# A nanobody against the aromatic face of a cold-shock domain

A tryptophan, the only one in the target, lies on a strand at the site examined here, with phenylalanines nearby and basic residues in the flanking loops. The target is a cold-shock domain (CSD)-containing protein, and the binder is a 121-residue nanobody. Every structure is computed, and effects on binding are judged from these predicted complexes rather than measured.

Target sequence: MATVKGTVKWFNSRKGFGFINSEEGTDIFVHYTALSGRDDEYKTLNENDKVEFEIVEGQKGPQASNVVVTEKAPPNPYNSGGKRDFRF

Starting nanobody: QVQLVESGGGLVQAGGSLRLSCAASGRGFFIVEDGWFRQAPGKEREFVAVVTYGGRFIDYAHSVKGRFTISRDNAKNTVYLQMNSLKPEDTAVYYCAVEVVTNRGEYYAYWGQGTQVTVSS

A model of the two together, with the target as the first chain:
């Protein structure tokens, strides 16, 4: 299986899924269970993380497998604490 | 298109147990969250329980906490509702609902046709 590079487009940490934009420009579904690491870890991804992964085809459509973060994105300074309105 | 089939309903005496199942089928979607809802005659449909696809988040209506357990079998695309210590007020049609996402990132919700649970005193 060929390893694919991509950048995390977005990831919903609570629901445990998101999408990776592959280097070929297609969006690939990723569930947290596809992330490498220990089963007892709270596995997550952040927008703009660089990743390597494999694509598995199925009835659901293509999805990422064996996902490894190769470069973490900088922390997002706009995280809300419930008292700030982040406008751009 | 998603199709949902509920099963496991029926008639049971108070204090008894039932296990509801909801199997999802179809192509081109990923289930991200499942829930159970119920509707008694003459009442509005109410939330019962919810679980995210990996089990990361689970919640229950206050009226069923400690008696009902929601779970998933991801390989079978099936969500379950284990109902213990049943009471007559649990009598209702139970509906499963799923939230799905497509490979284009679009969200949709689908509902089953419902399964009757009747708890006799």
């Amino acid at each position: 299986m060929a390893t694919v590079k991509g950048t995390v487009k977005w990831f919903n940490s609570r629901k445990g899924f998101g999408f990776i934009n592959s280097e070929e420009g297609t969006d690939i579904f990723v569930h947290y269970t596809a992330l490498s690491g220990r089963d007892d870890e709270y596995k997550t991804l952040n927008e703009n993380d660089k990743v390597e992964f494999e694509i598995v085809e199925g009835q659901k459509g293509p999805q990422a497998s064996n996902v490894v973060v190769t470069e973490k994105a900088p922390p997002n300074p706009y995280n809300s604490g419930g008292k700030r309105d982040f406008r751009f | 298109q998603v199709q949902l089939v509920e099963s496991g309903g029926g008639l049971v005496q108070a204090g008894g147990s039932l296990r509801l199942s909801c199997a999802a089928s179809g192509r081109g979607f990923f289930i991200v969250e499942d829930g159970w809802f119920r509707q008694a005659p003459g009442k509005e449909r109410e939330f019962v329980a919810v679980v995210t696809y990996g089990g990361r988040f689970i919640d229950y209506a206050h009226s069923v906490k400690g008696r009902f357990t929601i779970s998933r079998d991801n390989a079978k695309n099936t969500v379950y509702l284990q109902m213990n210590s049943l009471k007559p007020e649990d009598t209702a049609v139970y509906y499963c609902a799923v939230e799905v996402v497509t490979n284009r990132g679009e969200y949709y919700a689908y509902w089953g046709q419902g399964t009757q649970v009747t708890v006799s005193s």

Numbering is sequential along each chain and follows no antibody scheme. All substitutions are in the nanobody, mostly in its binding loops, CDR1 to CDR3. Each mutant is built on and compared with the baseline, the best design up to that point.

## CDR1 and CDR3 over the aromatic strands

Introducing Val32Trp/Asn103Asp gives a large decline in predicted binding. In the baseline, Val32 of CDR1 rests against target Phe17, while Asn103 of CDR3 only grazes target Phe19, Asp27 and Pro62. The mutant has no reliable modelled pose. An indole may be too bulky for the space a valine fills, and the new carboxylate may be repelled by target Asp27, but the two effects cannot be separated.

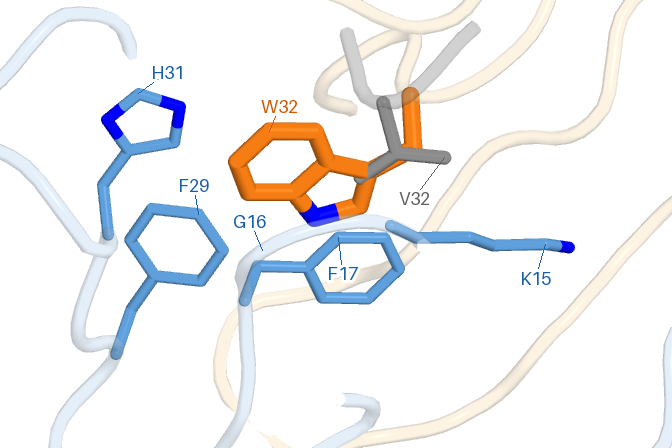
Val32Trp near target Phe17, Phe29 and His31, with the old side chain in gray, the new one in orange and target residues in blue. The close-ups each come from a single predicted structure, whose polar contacts are dashed; some don't hold up in repeat predictions, and the text doesn't count them.

The mutant Phe30Tyr/Thr102Asp/Ala109Pro shows a loss of predicted affinity. Binder Phe30 lies against target Phe29, Lys60, Gly61 and Gln63, Thr102 brushes target Phe19, and Ala109 makes no consistent contact. With the substitutions, the complex cannot be modelled with confidence. A hydroxyl added to a packed ring, a charge beside an aromatic surface and a proline constraining CDR3 are all possible causes.

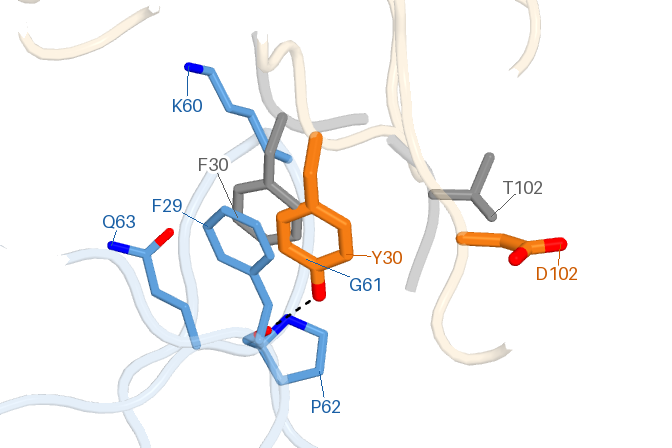
Phe30Tyr and Thr102Asp, with target Phe29 and the Lys60 to Gln63 segment.

## CDR2 beside Arg14 and His31 of the target

Relative to the baseline, Phe57Met leaves predicted affinity about unchanged. The CDR2 phenylalanine leans on target Arg14, and methionine does the same. An arginine offers a hydrocarbon stem as well as a charged tip, so a flexible nonpolar partner apparently serves as well as a ring. The substitution is not kept.

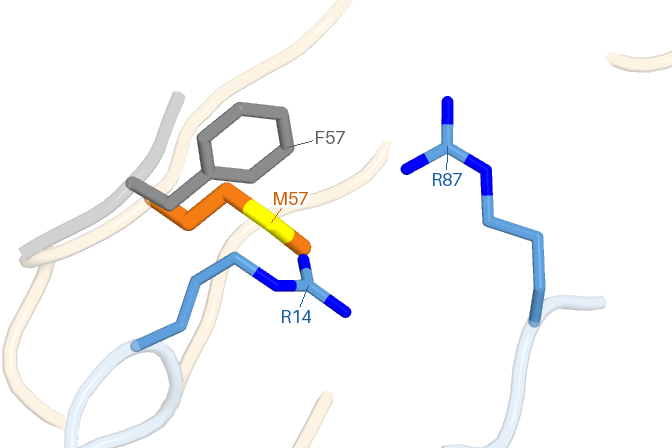
Phe57Met with target Arg14 and Arg87.

The prediction for Tyr53Trp places it level with the baseline. Tyr53 stacks against target His31 and hydrogen-bonds to target Lys60. Tryptophan gives up that bond but stays against His31 and forms a hydrogen bond to it through the binder backbone. Elsewhere, binder Val32 reaches target Phe29 and binder Arg56 reaches target Gly16. The gains and the loss may cancel, which suggests that the tyrosine hydroxyl is replaceable. The baseline stands.

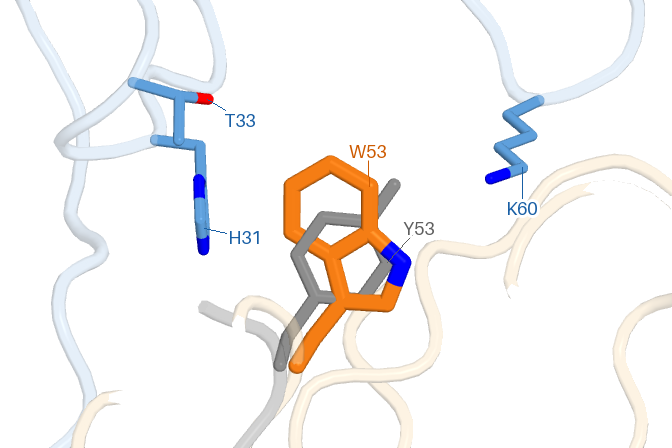
Tyr53Trp with target His31, Thr33 and Lys60.

## Target Lys15 and the C-terminal tail

Arg27Ser/Glu99Gln roughly matches the baseline in computed binding. Serine preserves the contact that binder Arg27 makes with target Gln59. In CDR3, Glu99 forms a salt bridge with target Lys15, and glutamine replaces it with a neutral hydrogen bond. Gln99 also bonds to the backbone of target Phe86 and lies against Phe86 and Phe88, while binder Tyr107 gains contact with Phe86. These interactions with the tail may compensate for the lost ion pair. Neither substitution is carried forward.

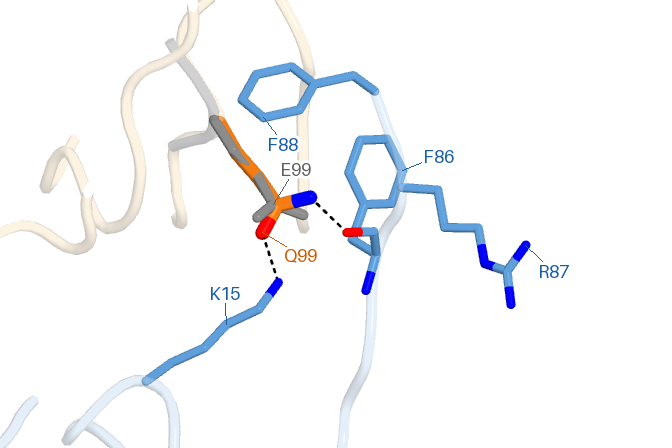
Glu99Gln with target Lys15, Phe86, Arg87 and Phe88.

## Main-chain contacts of CDR1 and CDR2

Introducing Phe29Leu/Arg56Leu/Phe57Trp brings a decline in predicted binding. Binder Phe29 shares a main-chain hydrogen bond with target Lys60, and Phe57 adjoins target Arg14. Binder Arg56 hydrogen-bonds to the backbone of target Ser13 and Lys43 while lying against Tyr32 and Tyr42. No dependable pose emerges for the mutant. Leucine cannot reproduce the side-chain hydrogen bonds of arginine, making position 56 a plausible cause, although it is not changed alone.

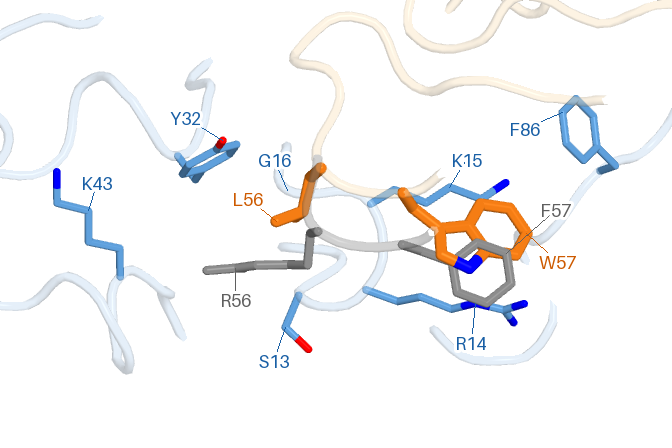
Arg56Leu and Phe57Trp among target Ser13, Arg14, Tyr32 and Lys43.

The mutant Arg27Asp/Gly28Pro/Gly54Leu shows a loss of modelled affinity. In the baseline, binder Arg27 touches target Gln59, Gly28 pairs with the main chain of that residue, and the backbone of Gly54 bonds to target Tyr32. The mutant's placement is too uncertain to show what survives. Proline lacks an amide hydrogen and restricts the backbone, while leucine adds bulk where the chains approach closely. Either could disturb these bonds, and the charge reversal may also contribute.

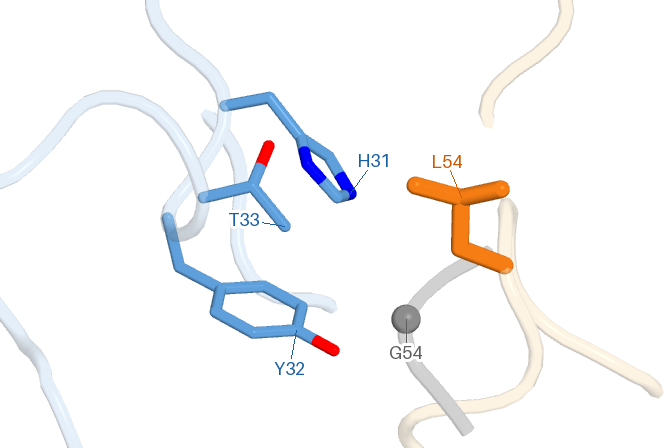
Gly54Leu beside target His31, Tyr32 and Thr33.

Against the same baseline, Phe29Met/Gly54Arg lowers predicted affinity. Both binder positions originally form backbone hydrogen bonds, to target Lys60 and Tyr32 respectively, and the mutant again has no trustworthy pose. The second loss involving Gly54 is consistent with there being little room for a side chain, though an effect of methionine on CDR1 cannot be excluded.

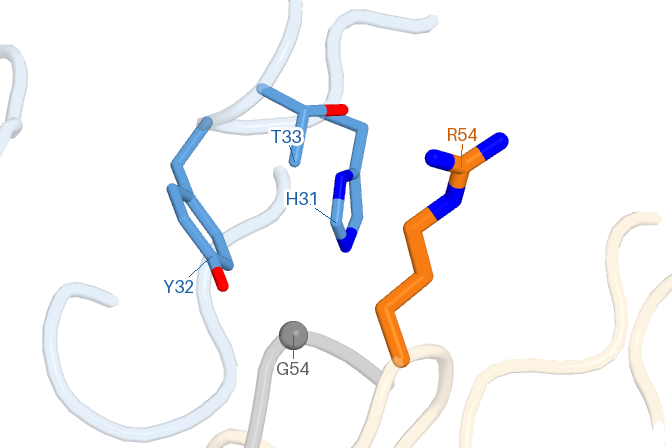
Gly54Arg beside target His31, Tyr32 and Thr33.

## The surface between target His31 and Phe88

The prediction for Glu33Gln/Tyr53Leu places it above the baseline. Glu33 of CDR1 forms a salt bridge with target Lys15, whereas glutamine lies against target Phe88 instead. Leu53 loses the tyrosine's bond to target Lys60, retains contact with His31 and adds a backbone hydrogen bond to it. Binder Val32 also gains contact with target Phe29.

Tyr53Trp produces similar changes around His31 without a predicted benefit, so those contacts alone seem insufficient. A neutral amide may suit the aromatic tail better than a carboxylate, or leucine may simply fit better than either ring. Both substitutions enter the baseline.

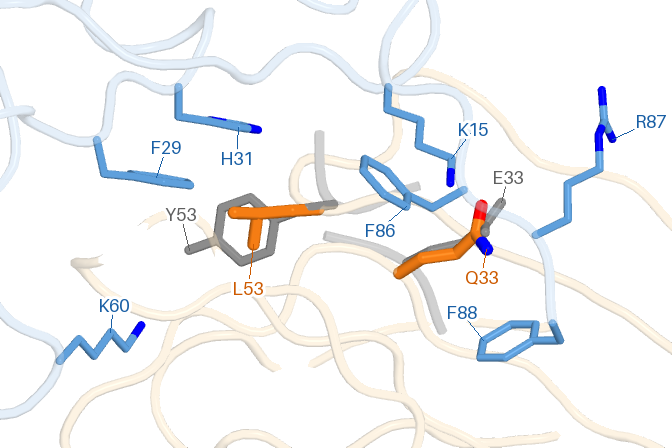
Tyr53Leu and Glu33Gln with target Lys15, His31, Lys60 and Phe88.

Val32Thr/Arg56Lys/Ala97Tyr falls far short of this new baseline in computed binding. Binder Val32 now sits against target Phe17 and Phe29, and Ala97 against target Phe88. Binder Arg56 holds the backbone of target Ser13 and Lys43 and contacts Arg14, Tyr32 and Tyr42. The mutant yields no credible complex. Threonine puts a hydroxyl into a nonpolar contact, lysine keeps the charge but lacks the flat, branched donor group of arginine, and tyrosine may crowd the tail. Any of these could account for the loss.

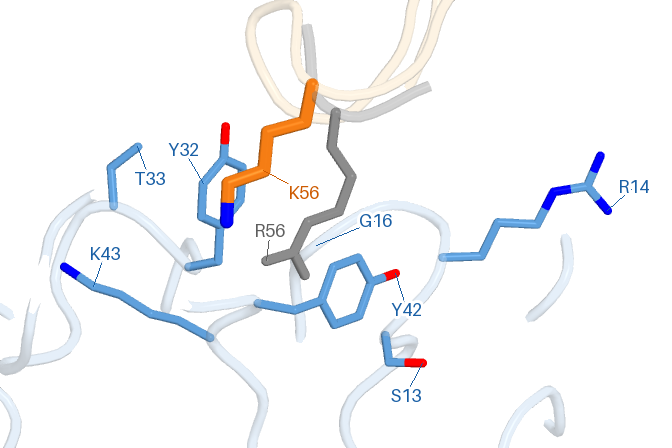
Arg56Lys, with the mutant laid onto the earlier design's pose, near target Ser13, Tyr32, Tyr42 and Lys43.

## Target Trp10 and the Lys60 loop

Introducing Tyr107Arg gives an improvement in predicted binding. The CDR3 tyrosine lies against target Trp10, Phe17 and Phe86. In this model arginine loses those contacts and brings its positive charge close to target Lys15, which would ordinarily be unfavourable. The gain belongs to this single substitution, but the contacts do not explain it. Arg107 joins the baseline.

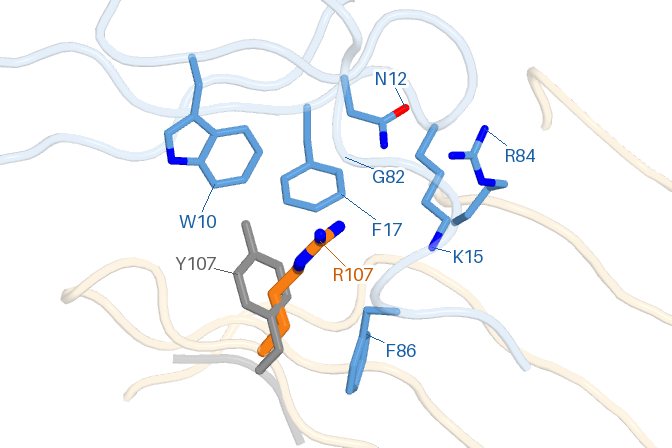
Tyr107Arg with target Trp10, Lys15, Phe17 and Phe86.

The mutant Phe30Leu/Arg107Lys shows a loss of predicted affinity. Binder Leu30 still meets target Phe29 and Lys60 but no longer reaches Gly61 or Gln63. Lys107 makes only a glancing contact with target Phe17. The main-chain bonds from binder Gly28 and Phe29 to target Gln59 and Lys60 disappear, as does the contact of binder Val32 with target Phe29. Leucine may be too small to cover this loop, although lysine may also be a poor replacement for arginine. The baseline is retained.

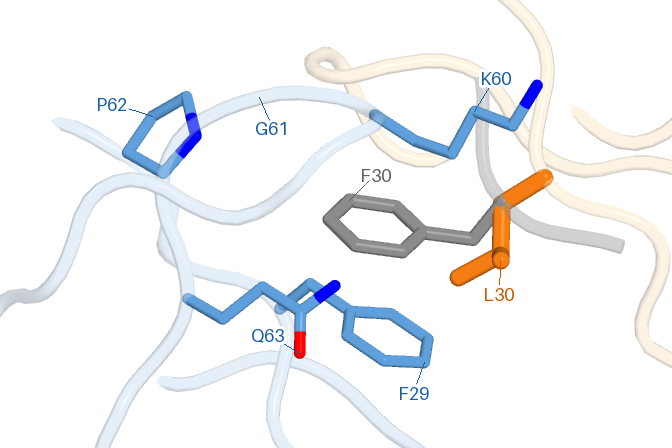
Phe30Leu with target Phe29, Lys60, Gly61 and Gln63.

Compared with the baseline, Phe30Trp/Asp34Ser/Asn103Ala raises predicted affinity. Binder Trp30 keeps the phenylalanine's contacts, extends to target Pro62 and forms a hydrogen bond with target Gln63. Like the residues they replace, Ser34 only skims target Phe88, and Ala103 only skims target Phe19, Asp27 and the Lys60 loop.

The larger ring, with its hydrogen-bond donor, offers the most visible explanation, but it is not tested alone. The CDR1 main-chain bonds to target Gln59 and Lys60 are lost here too, so they appear dispensable. All three substitutions are carried forward.

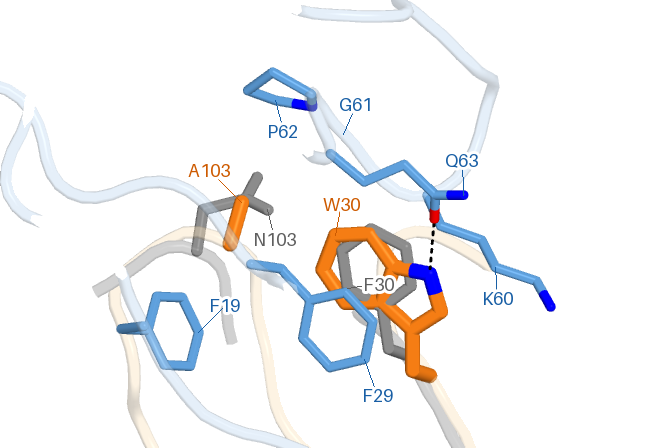
Phe30Trp and Asn103Ala with target Phe19, Phe29, Pro62 and Gln63.

## Both flanks of the site and its centre

The prediction for Phe29Ser/Gly54Arg/Phe57Asn places it far below the baseline. Binder Phe29 now has only marginal contact with target Lys60, while Gly54 still bonds to target Tyr32 and Phe57 rests on target Arg14. The mutant cannot be positioned reliably. Crowding at position 54 is again plausible. The small polar residues could also remove nonpolar packing against Arg14 or within the nanobody itself.

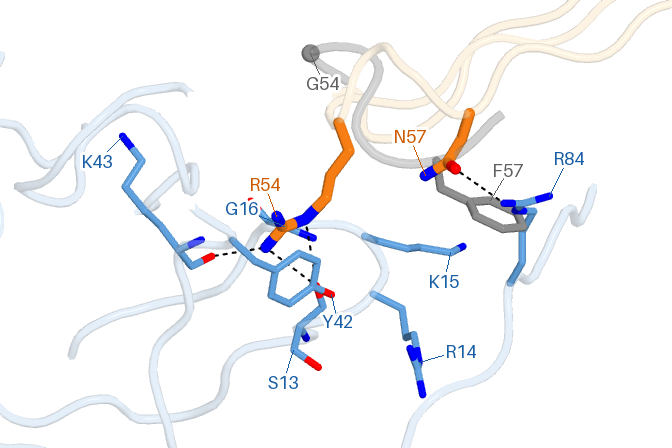
Gly54Arg and Phe57Asn with target Ser13, Arg14, Tyr42 and Lys43.

Trp30Ser/Arg107Pro greatly underperforms the baseline in computed binding. In the current baseline model, binder Trp30 spans target Phe29 and the Lys60 to Gln63 segment, and Arg107 lies against target Trp10 and Phe86, still near Lys15. The mutant has no convincing pose. Serine cannot cover the surface an indole does, and proline both removes a long side chain and may distort CDR3, so two separate patches are probably weakened together.

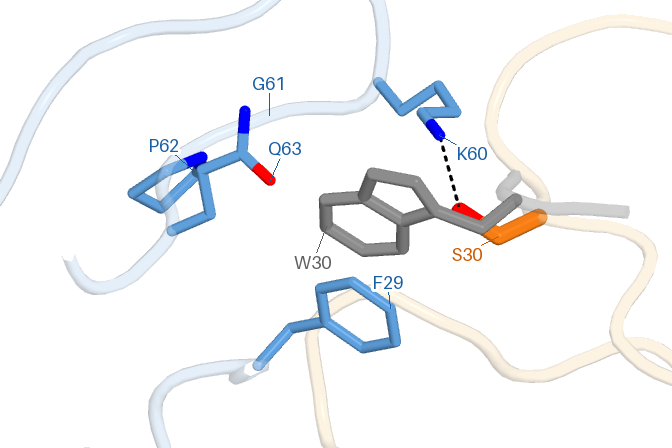
Trp30Ser with target Phe29 and the Lys60 to Gln63 segment.

Introducing Gln33Glu/Ser34Asp/Leu53Ala brings a large decline in predicted binding. Binder Glu33 recovers the salt bridge with target Lys15 in place of the contact with Phe88, and Asp34 remains marginal. Ala53 scarcely reaches target His31, and the backbone bond to it is gone. Contacts of binder Val32 with target Phe29 and of binder Arg107 with target Trp10 are also lost. The restored ion pair does not rescue the mutant, which may suffer from too little bulk at position 53, from the two acids near the tail, or from both.

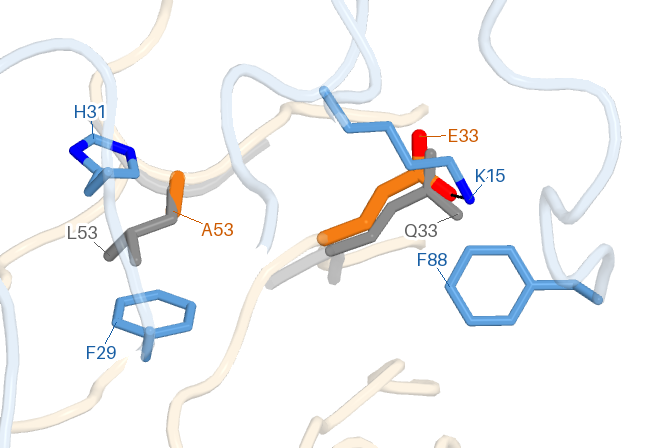
Gln33Glu and Leu53Ala with target Lys15, Phe29, His31 and Phe88.

## The resulting interface

The best design overall carries Phe30Trp/Glu33Gln/Asp34Ser/Tyr53Leu/Asn103Ala/Tyr107Arg. Its predicted binding is far better than that of the starting nanobody, and its interface is modelled with confidence.

Final nanobody: QVQLVESGGGLVQAGGSLRLSCAASGRGFWIVQSGWFRQAPGKEREFVAVVTLGGRFIDYAHSVKGRFTISRDNAKNTVYLQMNSLKPEDTAVYYCAVEVVTARGERYAYWGQGTQVTVSS

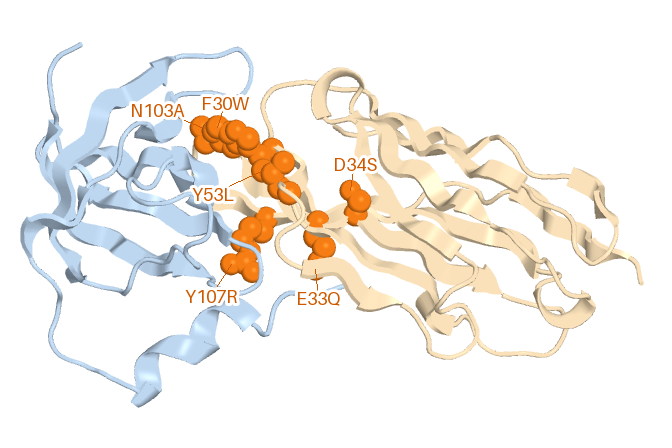
The whole final complex, with the target in pale blue, the binder in pale orange and the side chains that differ from the start as orange spheres.

The predictions favour broad coverage of this target's aromatic surface, although most preferences are inferred from combined substitutions. A large ring at binder position 30, best represented by tryptophan, spans target Phe29 and the Lys60 loop. Compact nonpolar valines at binder positions 32 and 101 cover target Phe17 and Phe29, with Val101 also reaching Phe19. Binder Gln33, Ala97 and framework Phe37 accommodate target Phe88. Binder Glu99 pairs with target Lys15, and a second acid at position 33 appears unnecessary. At position 107, beside target Trp10 and Phe86, arginine is preferred to tyrosine for reasons that remain unclear.

In CDR2, the predictions favour a substantial hydrophobic residue such as leucine at position 53 against target His31, and glycine at 54 beside target Tyr32. Arginine at 56 engages the target backbone at Ser13 and Lys43, and either phenylalanine or methionine at 57 suits target Arg14. The changes to avoid are those that accompany predicted losses: smaller side chains at binder positions 30 and 53, bulk at 32, 54 or 97, added polarity at 32, replacement of Arg56, and prolines introduced into the binding loops.